Q: The target is a response regulator from unclassified Massilia, with this sequence: MNQPAPAAMVMENEAAKPSVLLIEDNEDGREMMATMLDVYGYPVLQSADGLDGVSLATAHLPQVALVDIGLPGIDGYEVARRLRANPATGAMRLIALTGYGLAEDQRRVLEAGFDMHR

The starting binder is: RRRRRVRRLFRRLRRFFRRNPSFAIAYVVFFKYLFAIEQGEDVSYLEYYNSIDSSDFDELLAEFLEVFKAADDLDDDDALDFIDAFLRR

A model of the two together, with the target as the first chain:
Amino acid sequence: MNQPAPAAMVMENEAAKPSVLLIEDNEDGREMMATMLDVYGYPVLQSADGLDGVSLATAHLPQVALVDIGLPGIDGYEVARRLRANPATGAMRLIALTGYGLAEDQRRVLEAGFDMHR
Amino acid sequence: RRRRRVRRLFRRLRRFFRRNPSFAIAYVVFFKYLFAIEQGEDVSYLEYYNSIDSSDFDELLAEFLEVFKAADDLDDDDALDFIDAFLRR
């Protein structure tokens, strides 16, 4: 159980911005999201395809991965499945980048292992 | 030139989101999610995303685009503060 230590816990709320891996093949969307993340001070890594994204996630262990579904090569569902299957990345927060109001594949998103925290 | 980079970014974002409105909502919700986990909240992105009524999405999108349009007239620091205030609501 977490017990606040005076000095270490002073920065708890503001201590670290979560590191983000962005996996998005659309150059404009990727650049814009990464720049906004940088403007807000979030450390960001970028990838334009699913295989490179899995490699970066495994090598750097970002706290959050934002993954587009429609990726070339392996798609975002397969990215999530691979990350969940690897114990080193299995607890990573995985967010599917899908359209608003489109719950077309909420079941597929869940089955692939994207975050549906209980 | 460098100070205009943020404003140029916001103009590009506005154009991108007008052509891809589904991404606008995802971006807003994702940043709200990041702010929450930065504060130590144990939230589920999909649960949070699904708590937003679909009729609210259209309204949120319209407000989001207006915020970005208004920010285009501000200097970079004021524009960032303006967008930040919207995302943290």
């Amino acid at each position: 159980m977490n017990q606040p230590a005076p000095a270490a816990m002073v920065m708890e709320n503001e201590a670290a911005k979560p590191s983000v891996l962005l996996i998005e093949d659309n150059e404009d969307g990727r650049e814009m999201m990464a720049t906004m993340l940088d403007v807000y001070g979030y450390p960001v890594l970028q990838s334009a395809d699913g295989l490179d994204g899995v490699s970066l996630a495994t090598a750097h262990l970002p706290q959050v991965a934002l993954v587009d579904i429609g990726l070339p090569g392996i798609d975002g569902y397969e990215v999530a499945r691979r990350l969940r299957a690897n114990p080193a990345t299995g607890a990573m927060r995985l967010i599917a980048l899908t359209g608003y109001g489109l719950a077309e594949d909420q079941r597929r998103v869940l089955e692939a292992g994207f975050d549906m925290h209980r | 030139r460098r100070r205009r980079r943020v404003r140029r970014l916001f103009r590009r974002l506005r154009r991108f989101f007008r052509r891809n409105p589904s991404f606008a909502i995802a971006y807003v919700v994702f940043f709200k999610y990041l702010f929450a986990i930065e504060q130590g909240e144990d939230v589920s992105y999909l649960e949070y995303y699904n708590s937003i009524d679909s009729s609210d999405f259209d309204e949120l999108l319209a407000e989001f685009l207006e915020v970005f349009k208004a920010a285009d007239d501000l200097d970079d620091d004021d524009a960032l503060d303006f967008i930040d205030a919207f995302l943290r609501r």

A: All structures and outcomes discussed here are computed predictions, not measurements.

Q: What does Arg12His + Ile25Trp + Tyr27Arg + Tyr45Met do to the binder?

A: Arg12 forms salt bridges with target Asp28 and Glu31, while Ile25, Tyr27 and Tyr45 touch target Tyr100, Met33 and Ile95, respectively. The step is predicted to be very damaging. The binder cannot be placed reliably, so no contacts explain why, and the starting design remains the baseline.

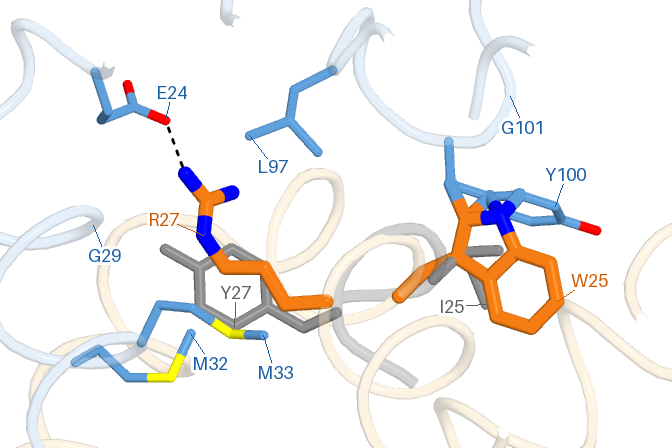
Tyr27Arg and Ile25Trp near target Glu24, Met33 and Tyr100, with old side chains gray, new ones orange and target residues blue. Dashes in these pictures mark polar contacts in a single prediction; some don't hold up in repeat predictions, and the text doesn't count them.

Q: What about Arg12His + Leu13Ala + Phe23Lys + Glu41Ala?

A: Arg12 makes those salt bridges, Leu13 touches target Met32 and Met36, Phe23 meets target Leu97, and Glu41 has no lasting partner. This is predicted to be helpful, and becomes the baseline. The binder shifts, His12 hydrogen-bonds to target Asp28, Ala13 keeps Met32, and Lys23 pairs with target Glu24 and Asp68. A positive charge may suit that acidic patch, though no mutation is isolated.

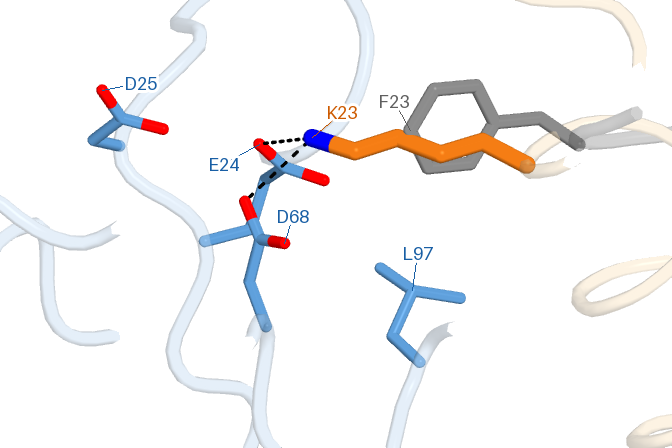
Phe23Lys beside target Glu24, Asp68 and Leu97.

Q: How does Asn20His + Phe35Leu compare?

A: The binder's loop residue Asn20 has no stable contact, and Phe35 rests against target Tyr40. The pair is predicted to be harmless, without improving the baseline, and is not kept. His20 hydrogen-bonds to target Asn26, and Leu35 still reaches Tyr40, suggesting this contact can do without a binder ring.

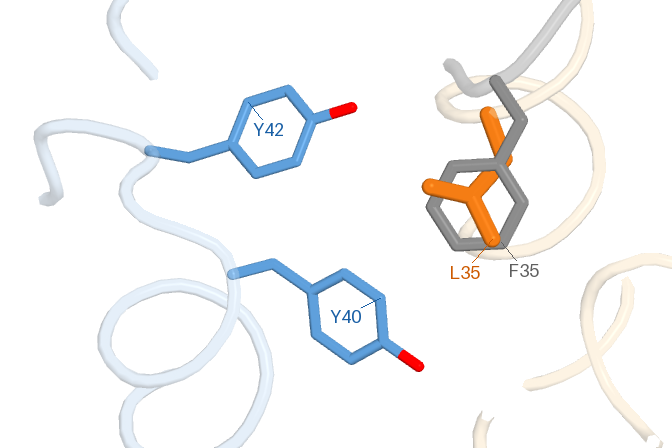
Phe35Leu with target Tyr40 and Tyr42.

Q: And Tyr27Arg + Leu80Phe?

A: Tyr27, in binder helix 2, hydrogen-bonds to target Glu24 and touches Met33, Leu66 and Leu97. Leu80, in helix 5, meets target Val39. The step is predicted to be advantageous, and both mutations join the baseline. Arg27 forms a salt bridge with Glu24 while still touching Met33 and Leu97, although binder Lys23 loses its bridges. Phe80 reaches target Tyr40 as well as Val39. Charge pairing, broader packing or both may be responsible.

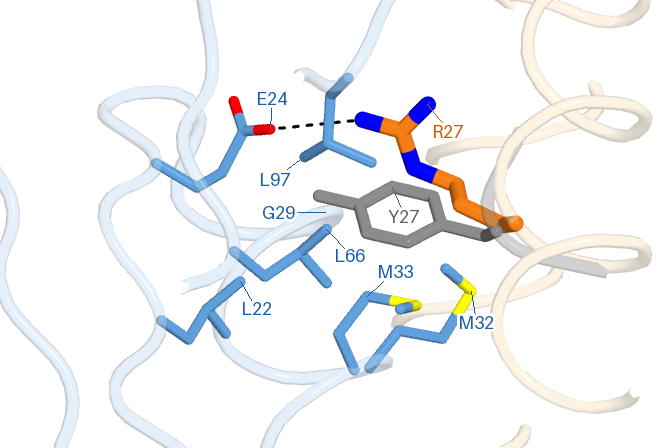
Tyr27Arg among target Glu24, Met33 and Leu97.

Q: What happens with Ala26Glu + Val28Met?

A: Ala26 grazes target Thr98, and Val28 has no regular partner. The mutations are predicted to be tolerated, but are not adopted. Met28 reaches target Met32 and Met36, while binder His12 and Phe17 lose Met32, so gains and losses may cancel.

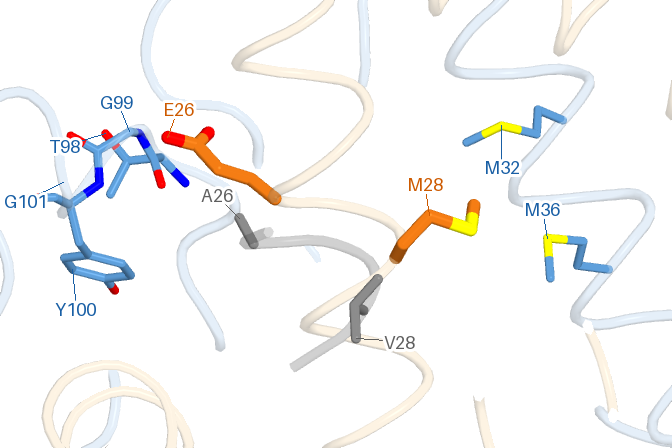
Ala26Glu and Val28Met near target Met32, Met36 and Thr98.

Q: What about Phe16Leu + Ala26Glu?

A: Phe16, in binder helix 1, covers target Asn26, Asp28, Gly29 and Met32, and Ala26 skims Thr98. This is predicted to be harmless, and the baseline stays. Leu16 keeps only Gly29 and Met32, while Glu26 settles against Thr98, perhaps compensating.

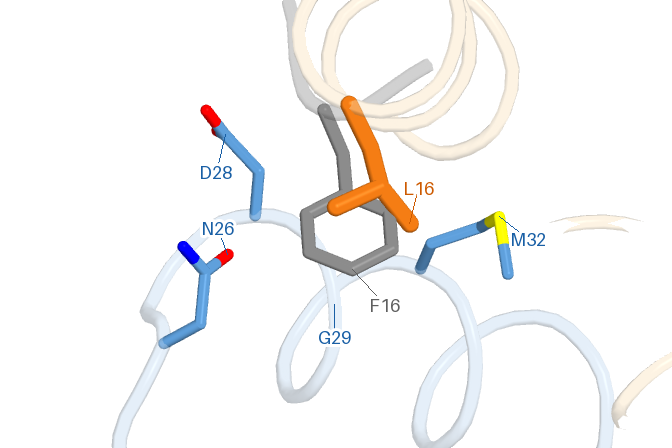
Phe16Leu beside target Asn26, Asp28, Gly29 and Met32.

Q: And Arg5Met + Phe16Leu?

A: Arg5 pairs with target Asp38 and touches Val39, while Phe16 covers the patch around target Gly29. The combination is predicted to be harmful. Met5 meets target Thr35 instead, and Leu16 loses target Asn26. Since Leu16 is tolerated in the previous step, the missing salt bridge is the likelier cause.

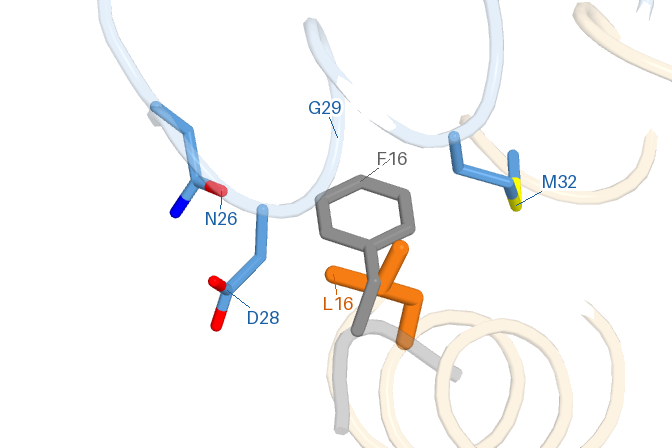
Phe16Leu with target Asp28, Gly29 and Met32.

Q: How does Phe16Tyr + Ala26His + Arg27Ser + Phe30Met fare?

A: Phe16 and Ala26 sit as before, Arg27 pairs with target Glu24, and Phe30 lies against target Met33, Leu66 and Ile95. The step is predicted to be damaging. Tyr16 keeps its partners and His26 makes only glancing contact, but Ser27 loses the salt bridge and Met30 loses Ile95. Either loss from helix 2 could matter.

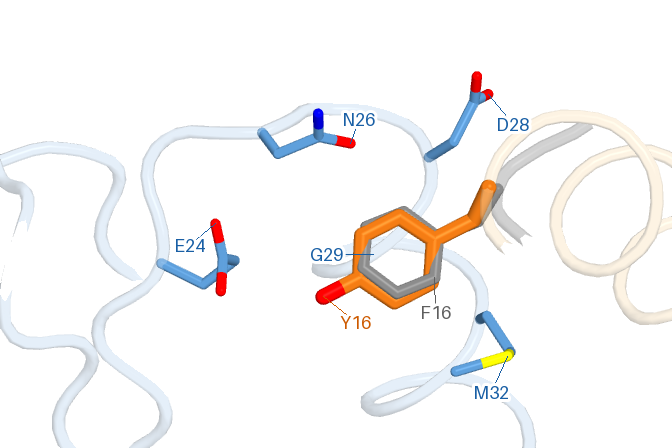
Phe16Tyr near target Asn26, Asp28 and Met32.

Q: What about Arg5Val + Arg27Ile + Val43Met + Tyr45Ala?

A: The arginines pair with target Asp38 and Glu24, Val43 has no firm contact, and Tyr45 touches target Ile95. This is predicted to be harmful. Ile27 still meets target Met33 and Leu97, but both salt bridges vanish and Ala45 loses contact. Nonpolar replacements probably serve those acids poorly, though the missing ring may contribute.

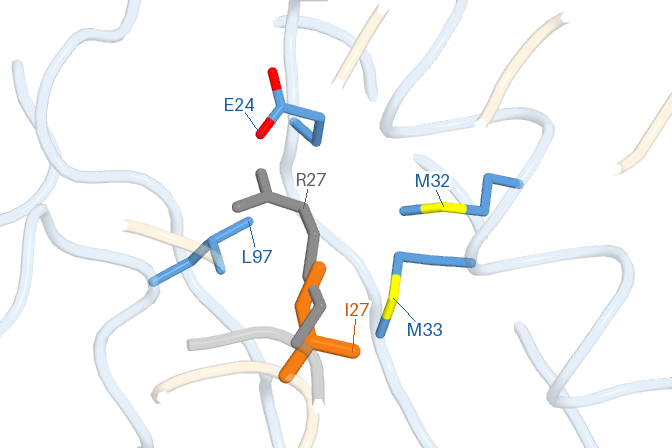
Arg27Ile among target Glu24, Met33 and Leu97.

Q: What does Tyr49Leu + Asn50Glu + Phe57Pro + Asp58Asn do?

A: In binder helix 3, Tyr49 touches target Tyr100 and Asn50 hydrogen-bonds to target Gln106. Phe57 and Asp58, in helix 4, lack stable partners. The step is predicted to be severely damaging. Leu49 and Pro57 both meet Tyr100, but Glu50 loses the hydrogen bond. Proline may also distort its helix.

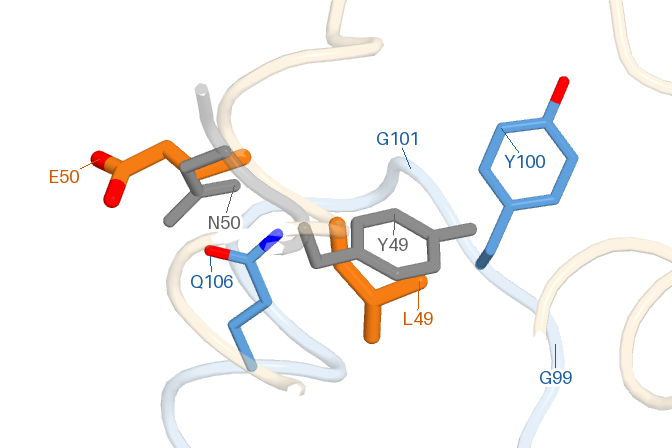
Tyr49Leu and Asn50Glu near target Tyr100 and Gln106.

Q: And Arg5Lys + Phe16Tyr + Ala26Ser + Ser54Val?

A: Arg5, Phe16 and Ala26 face target Asp38, the Gly29 patch and Thr98, respectively, while Ser54 has no lasting contact. The set is predicted to be tolerated, without replacing the baseline. Lys5 preserves the salt bridge, Tyr16 keeps the patch, and Ser26 hydrogen-bonds to Thr98's backbone. Position 5 seems to need positive charge more than arginine itself.

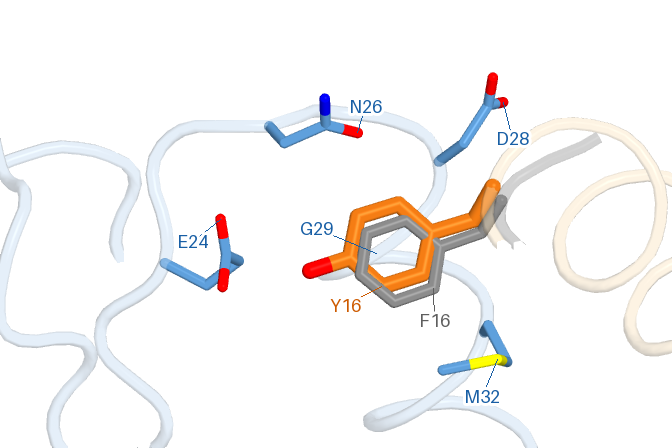
Phe16Tyr beside target Asp28, Gly29 and Met32.

Q: How about Leu46Ala + Asp58Asn + Phe80His + Asp84Lys?

A: Leu46 touches target Gln106, Leu110 and Asp115, and Asp58 has no steady partner. Phe80 and Asp84 both meet target Tyr40, Asp84 with a hydrogen bond. This is predicted to be very harmful. Ala46 contacts target Met116 and His117 instead, His80 loses Tyr40, and Lys84 loses the hydrogen bond. Disturbing two separate patches may explain the size of the drop.

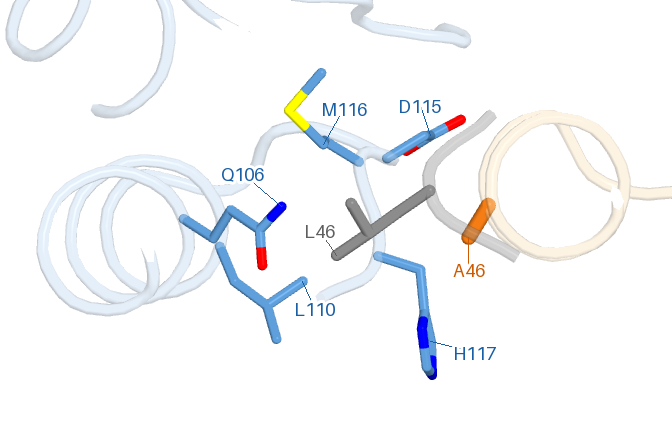
Leu46Ala near target Gln106, Leu110, Met116 and His117.

Q: What happens with Val43Ser + Tyr49Gly?

A: Val43 lies in a binder loop without a regular contact, and Tyr49 rests on target Tyr100. The pair is predicted to be highly damaging. The binder shifts, Ser43 grazes target Met116, and Gly49 only brushes target Gln106. Glycine removes the ring's packing and may loosen helix 3, making it the likelier cause.

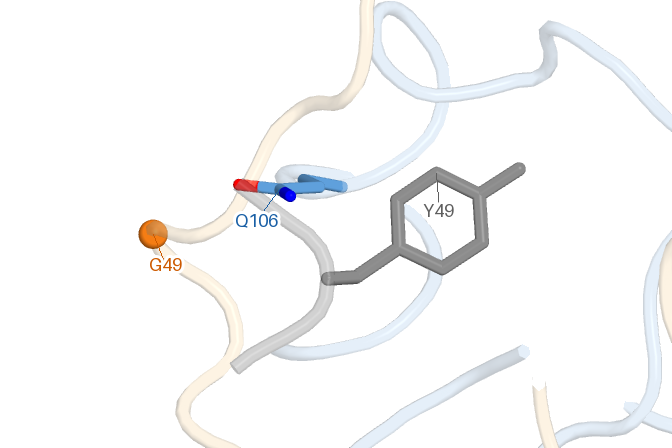
Tyr49Gly near target Gln106, with the old binder superimposed on the new pose.

Q: And Phe31Leu + Ala41Ile + Ser44Ala + Arg88Glu?

A: Phe31 spans target Met33, Met36, Leu37 and Tyr40. Ala41 has no firm partner, Ser44 touches target His117, and Arg88 skims Tyr40. The step is predicted to be strongly harmful. In a shifted pose, Leu31 loses Tyr40, Ala44 loses His117, and Ile41 meets target Val64. Leucine may be too small for this hydrophobic surface, although the loop mutations could also move the binder.

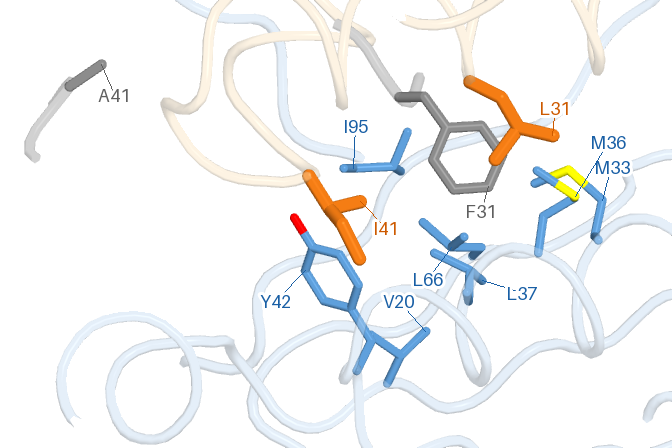
Phe31Leu and Ala41Ile with target Met33, Met36, Leu37 and Tyr42.

Q: What about Ile37Val + Val43Ile?

A: Ile37 only brushes target Arg93, and Val43 has no persistent contact. These mutations are predicted to be harmless, but are not carried forward. Val37 loses touch and Ile43 grazes target His117. Both positions seem peripheral enough for conservative swaps.

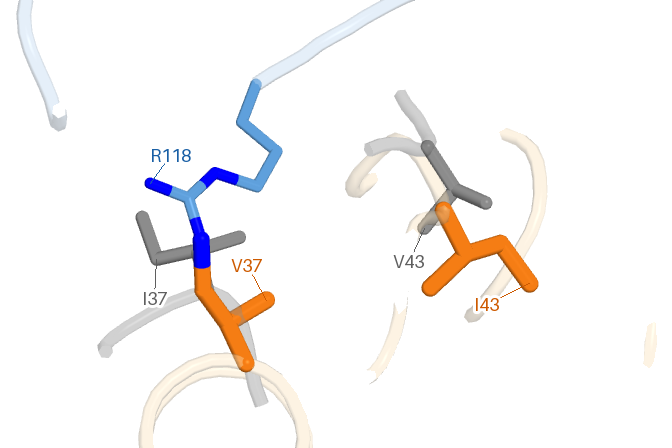
Ile37Val and Val43Ile near target Arg118, with the old binder overlaid on the new pose.

Q: How does Leu9Ser + Ala26Val compare?

A: Leu9 lies along target Met32, Thr35 and Met36, and Ala26 skims target Thr98. The step is predicted to be damaging. Ser9 hydrogen-bonds to Thr35 but loses both methionines, while Val26 reaches target Leu97. A small polar group probably cannot replace leucine's hydrophobic cover.

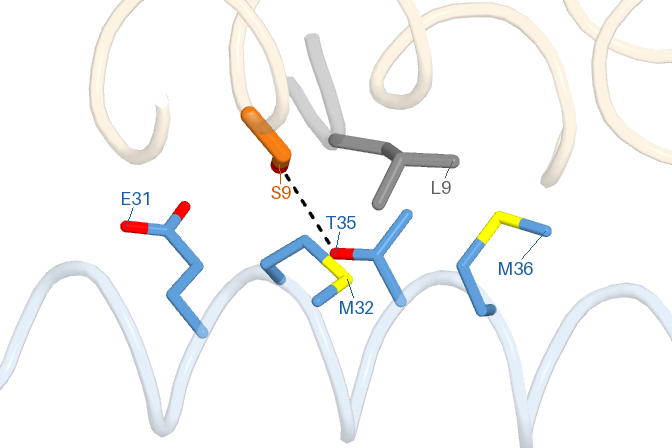
Leu9Ser beside target Met32, Thr35 and Met36.

Q: And Phe16Trp + Val43Ala + Leu46Phe + Asp84Arg?

A: Phe16 and Leu46 cover the patches around target Gly29 and Leu110, Val43 lacks a steady partner, and Asp84 hydrogen-bonds to target Tyr40. This is predicted to be harmful. The binder shifts, Trp16 loses target Asn26 and Asp28, Phe46 moves to target Ile95 and Met116, and Arg84 loses the hydrogen bond. The bulkier side chains may fit the original pose poorly.

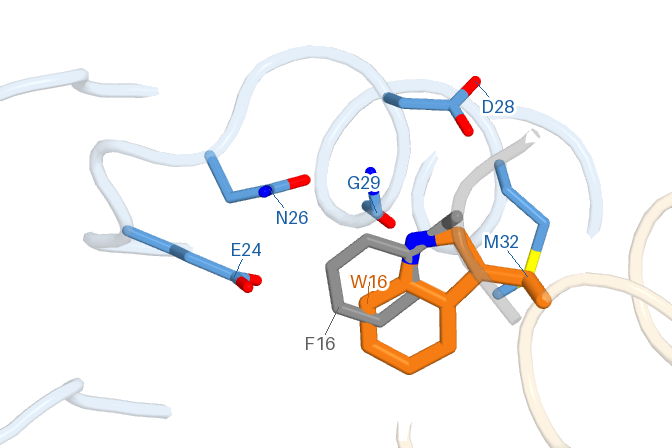
Phe16Trp near target Asn26, Asp28, Gly29 and Met32.

Q: What does Arg15His + Phe30Leu + Phe35Trp + Tyr45Ile do?

A: Arg15 pairs with target Asp28, Phe30 touches target Met33, Leu66 and Ile95, Phe35 meets target Tyr40, and Tyr45 shares Ile95. The step is predicted to be severely harmful. No dependable pose emerges, so the cause is unresolved.

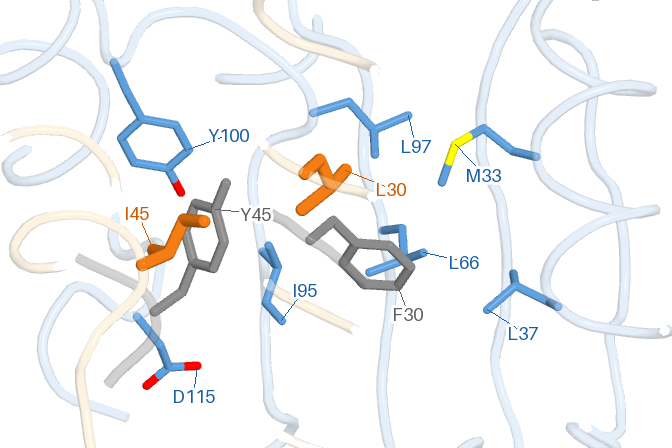
Phe30Leu and Tyr45Ile among target Met33, Leu66 and Ile95.

Q: Which design is best overall?

A: The baseline carrying Arg12His + Leu13Ala + Phe23Lys + Tyr27Arg + Glu41Ala + Leu80Phe is predicted to be far better than the start, with a confidently modelled interface. Its sequence is: RRRRRVRRLFRHARRFFRRNPSKAIARVVFFKYLFAIEQGADVSYLEYYNSIDSSDFDELLAEFLEVFKAADDLDDDDAFDFIDAFLRR

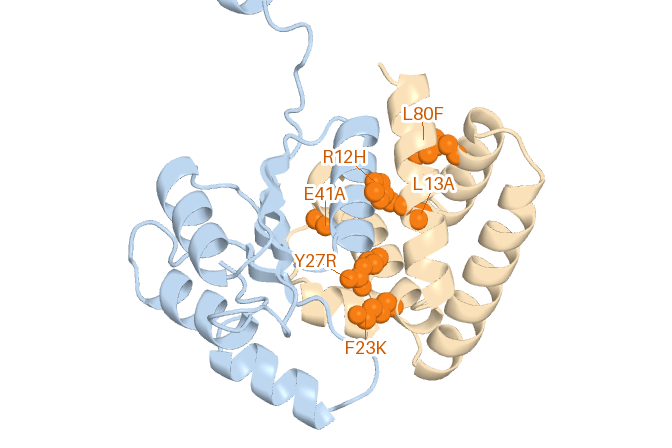
The final complex, with the target pale blue, the binder pale orange and side chains that differ from the start as orange spheres.

Q: What does this target want from a binder?

A: The predictions favor a hydrophobic center, with binder Leu9, Phe30 and Phe31 covering the target surface around Met32, Met33, Met36 and Ile95. They also favor partners for the target's acids: arginine or lysine at binder position 5 for Asp38, Arg27 for Glu24, and His12 and Arg15 for Asp28. Binder Phe80 and Asp84 offer packing and a hydrogen bond to target Tyr40, while binder Leu46, Tyr49 and Asn50 engage target Leu110, Tyr100 and Gln106.

Binder position 16 accepts leucine or tyrosine in some combinations, and positions 26, 35 and 37 allow some variation. The predictions disfavor removing the positive charges at 5 and 27, shrinking the central hydrophobic side chains, and putting glycine or proline into helices. Because every step combines mutations, each preference remains an inference.